# Side-chain swaps in a nanobody designed against Uba4

The target was the adenylyltransferase and sulfurtransferase Uba4 from Notothenioidei, possibly a single domain of it: MAGDKEKPESSAKLAEEEEMLGELKRERSGAQSAFTRKANILTRTANSSTEEKLKAEWDKFGSEYCNFISANTDYIEALSEADTENSRQQANNVGKMAEDCNQRFAEVEQEVKSFSGPDSLCLN

The starting binder was a nanobody (VHH): QVKLQQSGGGLVQPGGSLRLSCAASESILSSSLTGWYRQAPGNQRELVATITLLDRIFYADSVKGRFTISRDNAKNTVYLQMNNLEPGDTAVYYCNLQRLAEDDELLMYWGQGTQVTVSS

Folding the sequences together gives this model.
Amino acid sequence: MAGDKEKPESSAKLAEEEEMLGELKRERSGAQSAFTRKANILTRTANSSTEEKLKAEWDKFGSEYCNFISANTDYIEALSEADTENSRQQANNVGKMAEDCNQRFAEVEQEVKSFSGPDSLCLN
Amino acid sequence: QVKLQQSGGGLVQPGGSLRLSCAASESILSSSLTGWYRQAPGNQRELVATITLLDRIFYADSVKGRFTISRDNAKNTVYLQMNNLEPGDTAVYYCNLQRLAEDDELLMYWGQGTQVTVSS
């Protein structure tokens, strides 16, 4: 169980912690939007893409998923360090969003495989 | 309470290989998002590799083709095989495990970290 043991001990430290959480929240939200947009592009275009183009778009989709998971984990950790009822509830909510994104990834993978045929073994 | 115990790591020359291990104290890997992160001095922590609940594997661009993540559910252990190591891979490596409980409570655990140093 790792974490930053910093406690808010003054008004300046509390304000700095809130600013850091705001930055991480914005970064997470942007990464989730980028993941979602790529997922939507793939589902709309897979049936009309060449195999080469589809593989390239699939690789980019995987990178966006990694970016989202990383940003989401950083935000969850910062919320855990804050350790308030609100921050714990936020951590639970964004943890659920990560699970939803995992399910969305599985849905996109299943749909893309249905258009690329049984010989497309390099979709990851 | 789940604990993640890391092992492996150390000092290697460029081009060398290391294998990191992360053992969970409970049988939960198949229901968890698991991954490896690293943090070099002065840098933000970055995701290196992850295995999803659906057994899909992703790598950061900087390690694709050189690193391999794997999971042994019987041993409750996740591995990171690191080949063709470069000085830029020098960092403390951490395993991470995230799981939603039945009531949507997020459970997140970090390993203690292990140093990997690549230098000639």

The site was a largely helical surface running from about K55 to E109 of the target. It mixed nonpolar side chains (Y65, I69, I76, F105) with polar T73 and acidic D74, E77 and E109, and the nanobody met it with all three CDR loops and part of its framework. Numbering is sequential along each chain and follows no antibody scheme. All structures, gains, losses and neutral results described here were computed rather than measured.

## 1. L106E

In CDR3, L106 lay against target I76, A91 and G95 and made a backbone hydrogen bond to N92. Glutamate here caused a large predicted loss, and the mutant could not be placed reliably on the target. Burying a charge in this nonpolar patch was probably too costly.

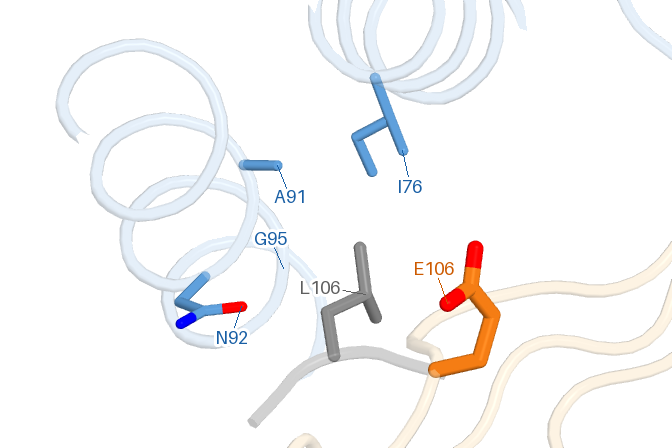
L106E laid onto the earlier pose, with the old side chain gray, the new one orange and target I76, A91, N92 and G95 blue. Each close-up shows one of several predicted models, with close polar atoms joined by dashes; only those that persist from model to model count as bonds in the text.

## 2. Q98R

Arginine replaced Q98, a CDR3 residue hydrogen-bonded to target T73. The predicted loss was large. No dependable binding arrangement emerged, perhaps because the longer, charged side chain did not fit where glutamine had.

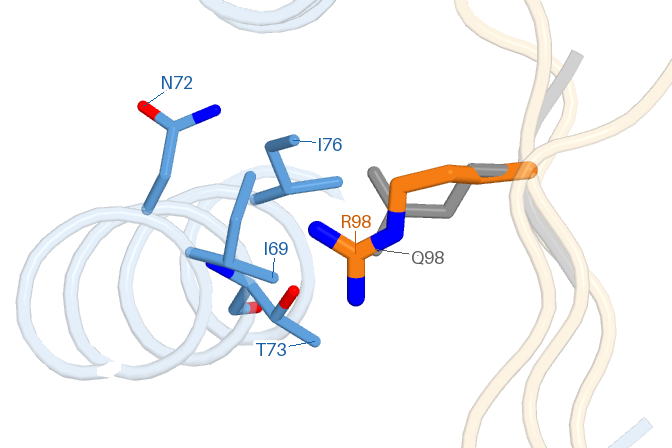
Q98R laid onto the earlier pose beside target I69, N72, T73 and I76.

## 3. L54R

This swap changed L54 in CDR2, which only grazed target N102 and A106. A large predicted loss followed, leaving the nanobody's position uncertain. The leucine's faint contacts did not explain so strong an effect.

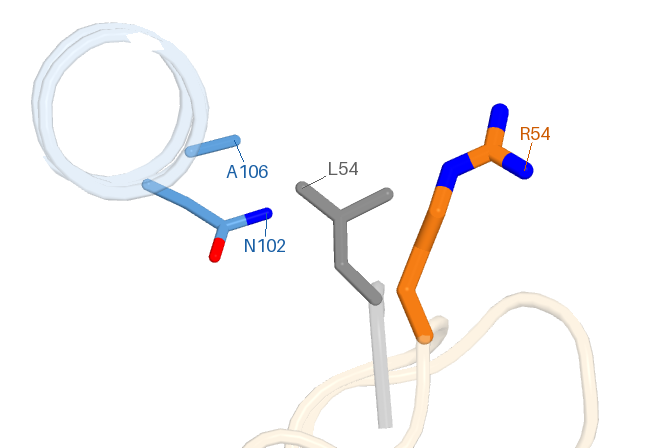
L54R superimposed on the earlier pose near target N102 and A106.

## 4. L33V

L33 in CDR1 rested on target I69. Shortening it to valine brought a large predicted loss, with no trustworthy model of the complex. Valine is also nonpolar but branches closer to the backbone, so reach or shape may have mattered.

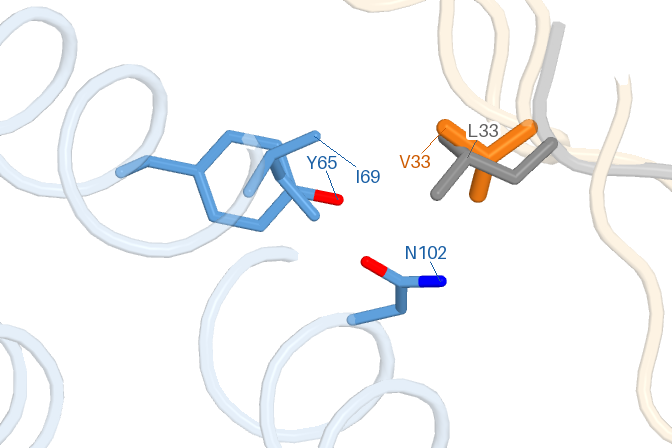
L33V with target Y65, I69 and N102.

## 5. N96D+M108W

Two CDR3 residues changed together: N96, which brushed target T73, and M108, which sat against I76 and E77. The pair produced a large predicted loss and no reliable placement. A partly buried charge or the bulk of tryptophan could have been responsible, but neither swap was tested alone.

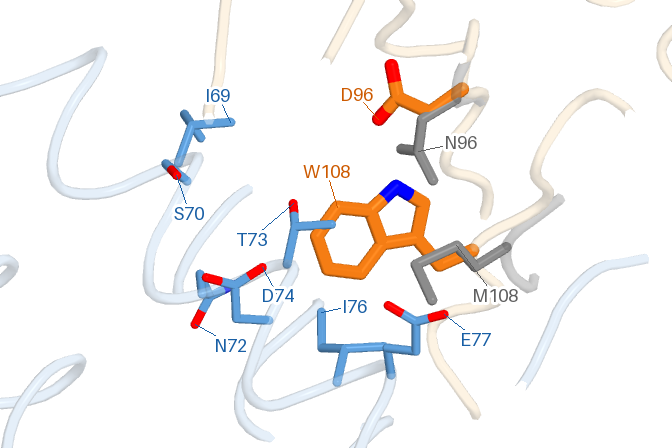
N96D+M108W laid onto the earlier pose around target T73, I76 and E77.

## 6. R56K+Q98E

R56 in CDR2 touched target F105 and formed a salt bridge with E109, while lying near the like charge of K113. Binder Q98 supplied a hydrogen bond to target T73. Swapping both gave a large predicted loss, and the mutant's contacts could not be established. Glutamate lacks glutamine's hydrogen-bond donor and adds charge near an acidic stretch of helix, which was a plausible cause, although the lysine may have contributed.

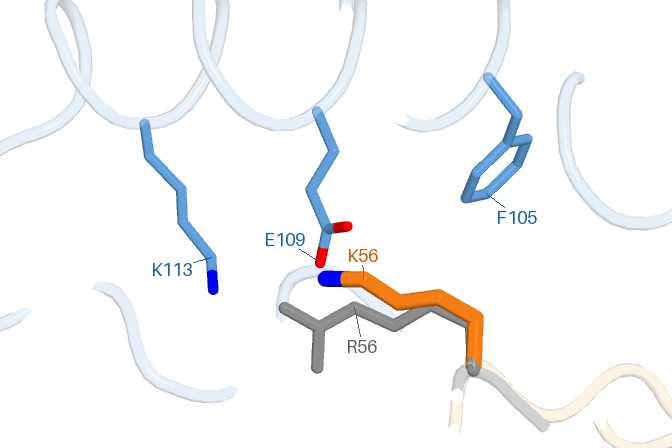
R56K superimposed on the earlier pose with target F105, E109 and K113.

## 7. D104Y

D104 in CDR3 made glancing contact with target N92 and K96. With tyrosine there, the design suffered a large predicted loss and had no well-defined position. Losing an attraction to target K96 was one possibility, though the sparse contacts left the cause open.

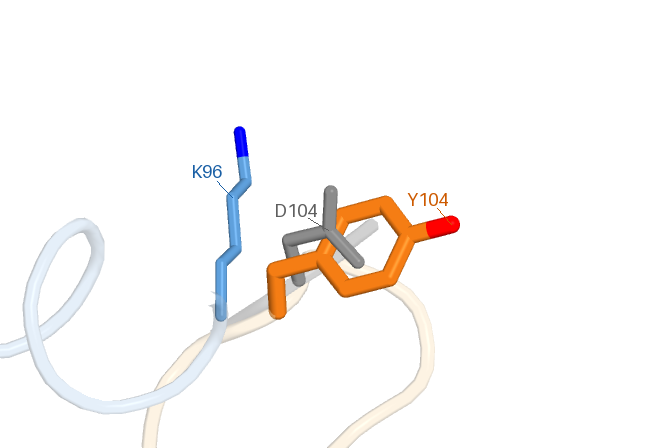
D104Y beside target K96.

## 8. L100Y+E105K

In CDR3, L100 covered target G95, K96 and E99, while E105 just reached N92. The double swap was predicted to be neutral, so the starting sequence remained the best design so far. Y100 kept the leucine's partners and added hydrogen bonds to the backbone of target N92 and K96, while K105 stayed peripheral. Elsewhere, binder L54 settled against target N102 and binder L106 left target G95. These changes may have offset one another.

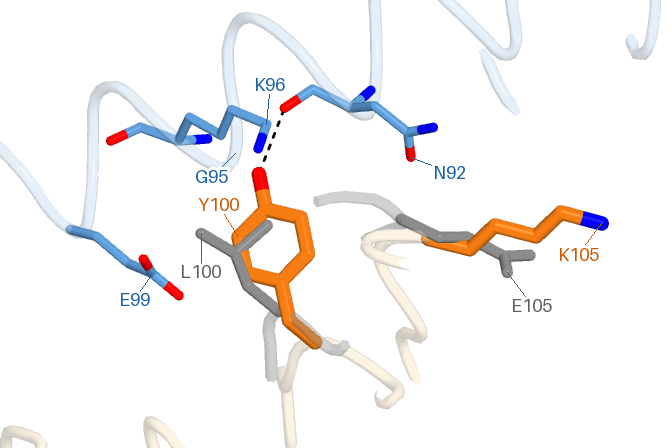
L100Y+E105K with target N92, G95, K96 and E99.

## 9. L106Y

Tyrosine replaced the CDR3 leucine that lay against target I76, A91 and G95. The result was a predicted gain, and this mutant became the best design so far. Y106 contacted target I76, N92 and G95 and kept the backbone hydrogen bond to N92, while binder M108 gained contact with target T73. Glycine leaves an open spot on a helix surface, and a broad, uncharged ring probably covered it better than leucine, without the burial cost of glutamate.

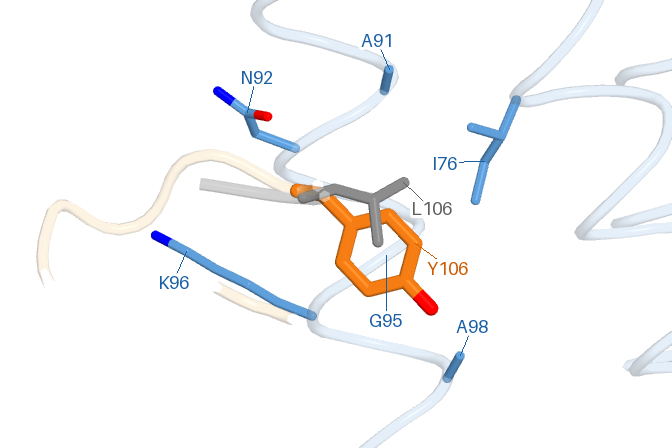
L106Y among target I76, A91, N92 and G95.

## 10. L54Q+Q98Y

In the design carrying Y106, binder L54 touched target A106, and Q98 still hydrogen-bonded to target T73. Changing both led to a large predicted loss. Q54 only skimmed target N102, and Y98 traded the T73 bond for contact with target I76 and a hydrogen bond to the G95 backbone. Binder Y106 shifted from target I76 to K96, and binder L100 lost target K96 and E99. The new ring may have displaced its CDR3 neighbours, though its effect was not isolated.

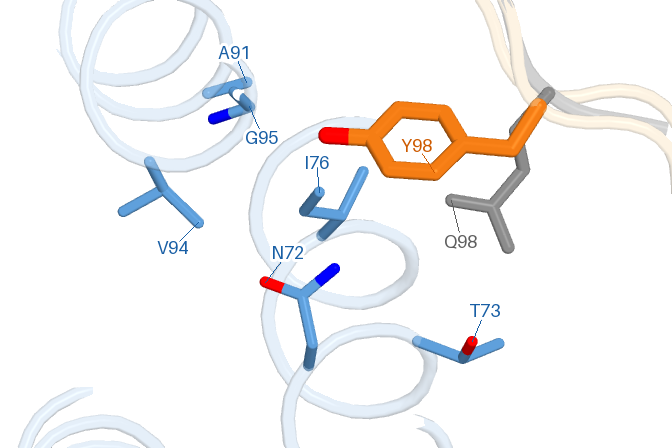
Q98Y near target T73, I76 and G95.

## 11. I57Q

I57 in CDR2 had no persistent contact with the target. Glutamine left the prediction essentially unchanged and was not kept. Q57 lightly met target N124, and binder D61 formed a hydrogen bond to target S63. The position seemed too peripheral for this swap to matter.

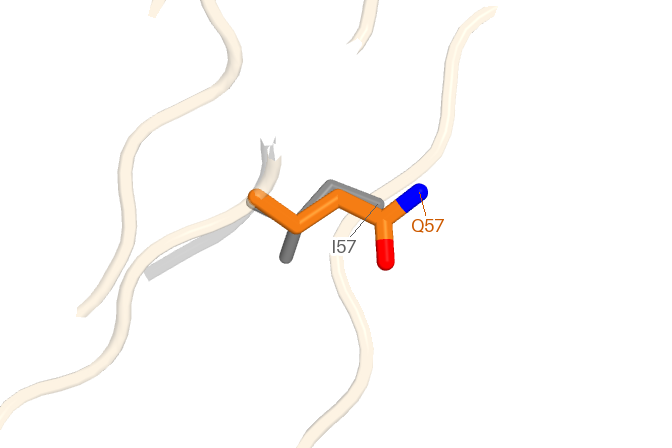
I57Q, with no target residue near enough to be drawn.

## 12. L53S+L54Y

These adjacent CDR2 leucines rested on target E99 and A106, respectively. Replacing them yielded a predicted gain, and both swaps joined L106Y in the best design so far. S53 retained only a faint contact with target E99, whereas Y54 spread across target N102, Q103 and A106. Either the wider coverage or the removal of a nonpolar group beside an acid could have helped.

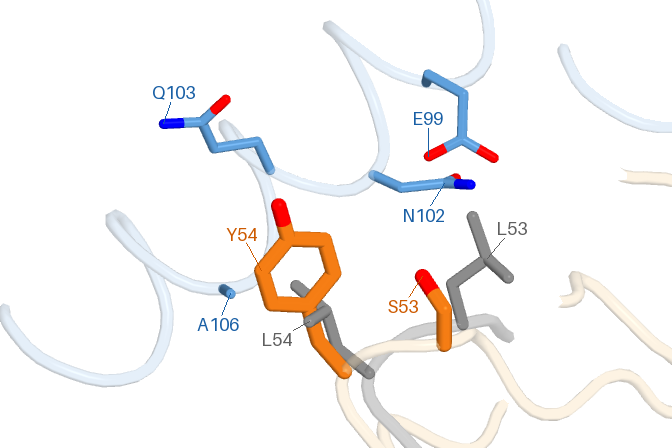
L53S+L54Y with target E99, N102, Q103 and A106.

## 13. T50W

Tryptophan replaced T50, a CDR2 residue that scarcely reached target Y65. This swap gave a predicted loss. W50 pressed against target Y65 and I69, but binder L33 moved from target I69 to N102, and binder L100 lost target E99. The large ring apparently made its contacts at the expense of existing ones.

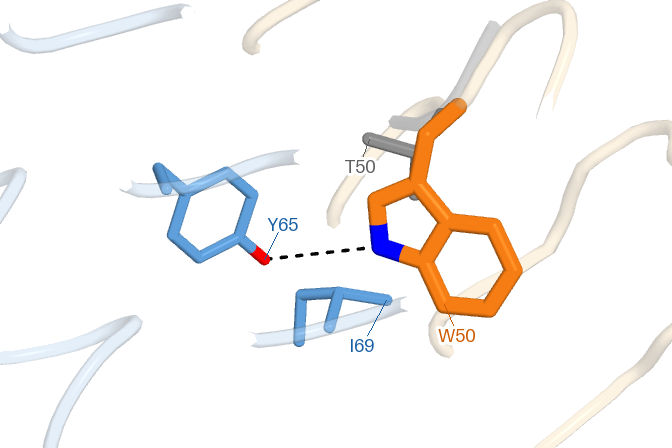
T50W beside target Y65 and I69.

## 14. L100F

At this stage, L100 in CDR3 contacted target K96 and E99. Phenylalanine brought neither a predicted gain nor a loss, and leucine was retained. F100 additionally reached target N92 and G95, and binder Y106 picked up contact with N92. As with tyrosine in mutant 8, a ring here added contacts without evident benefit, suggesting that leucine was already sufficient.

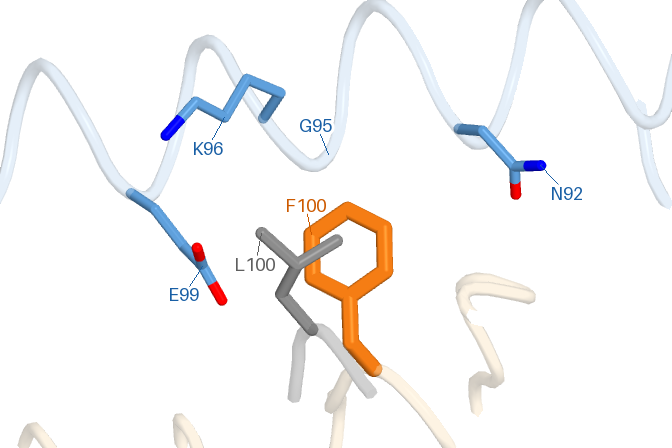
L100F with target N92, G95, K96 and E99.

## 15. Y54Q

Glutamine replaced the CDR2 tyrosine spanning target N102, Q103 and A106. The predicted effect was neutral, and Y54 stayed. Q54 made no lasting target contact, binder R56 shifted its packing from target E109 to A106, and binder L100 lost target E99. The ring's contacts therefore looked dispensable. By inference, the gain in mutant 12 may have come from removing one or both leucines, and the loss in mutant 10 more likely came from Q98Y.

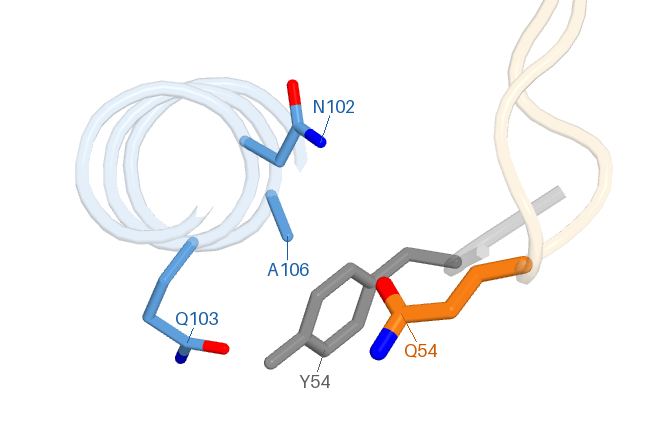
Y54Q near target N102, Q103 and A106.

## 16. R56S

R56 in CDR2 lay against target F105 and E109, forming a salt bridge with the latter. Serine produced a predicted gain and was carried forward. S56 kept contact with target F105 and hydrogen-bonded to E109. Binder Y37 and F58 lost their packing against target T73 and F105, respectively, and binder K64 approached the like charge of target K55. These contacts did not readily explain the gain, although a short side chain may have engaged the glutamate with less loss of flexibility.

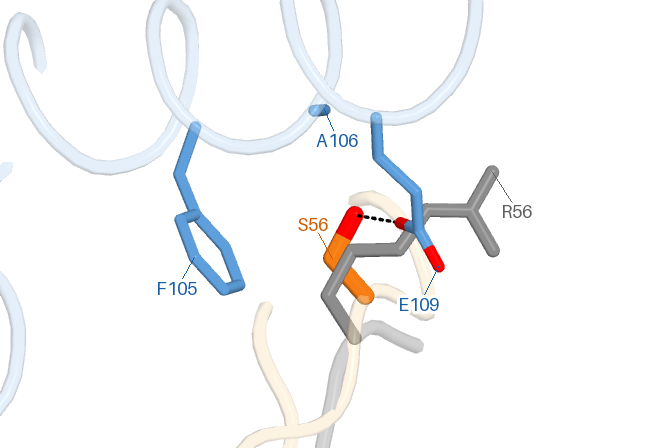
R56S with target F105, A106 and E109.

## The final design

The overall best design carried L53S+L54Y+R56S+L106Y. It showed a large predicted gain over the start, and its interface was modelled with confidence.

Final sequence: QVKLQQSGGGLVQPGGSLRLSCAASESILSSSLTGWYRQAPGNQRELVATITSYDSIFYADSVKGRFTISRDNAKNTVYLQMNNLEPGDTAVYYCNLQRLAEDDEYLMYWGQGTQVTVSS

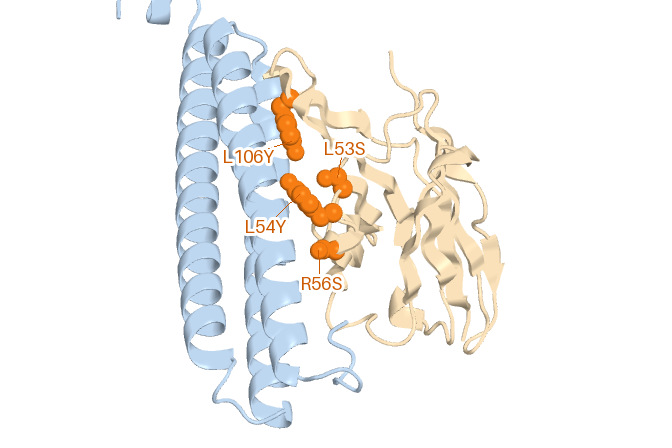
The whole final complex, with the target pale blue, the binder pale orange and the side chains that differ from the start as orange spheres.

## What the predictions favored

The modelled interface centred on the target helix bearing I69, T73, I76 and E77. There the predictions favored leucine at binder position 33 against target I69, glutamine at 98 bonded to target T73, and tyrosine at 106 over target I76 and G95. Every mutant that altered Q98 incurred a large predicted loss, though only Q98R changed it alone. Binder M108 and framework residues Y37, R45, L47 and W110 also met this helix, with R45 pairing with target D74 and E77, but none was tested individually.

Around this core, the predictions favored a small polar serine at binder position 56 facing target E109, and possibly another at 53. They also favored keeping D104, which formed a salt bridge with target K96 in the final model. Position 54 accepted tyrosine or glutamine alongside S53, position 57 accepted glutamine, and position 100 accepted leucine or an aromatic ring.

The changes to avoid were a negative charge at 106, arginine at 54 or 98, shortening L33 to valine, tyrosine at 104, and bulky rings at 50 or, probably, 98. Extra contacts alone did not ensure a predicted gain, least of all when they displaced the binder residues already covering target I69 and I76.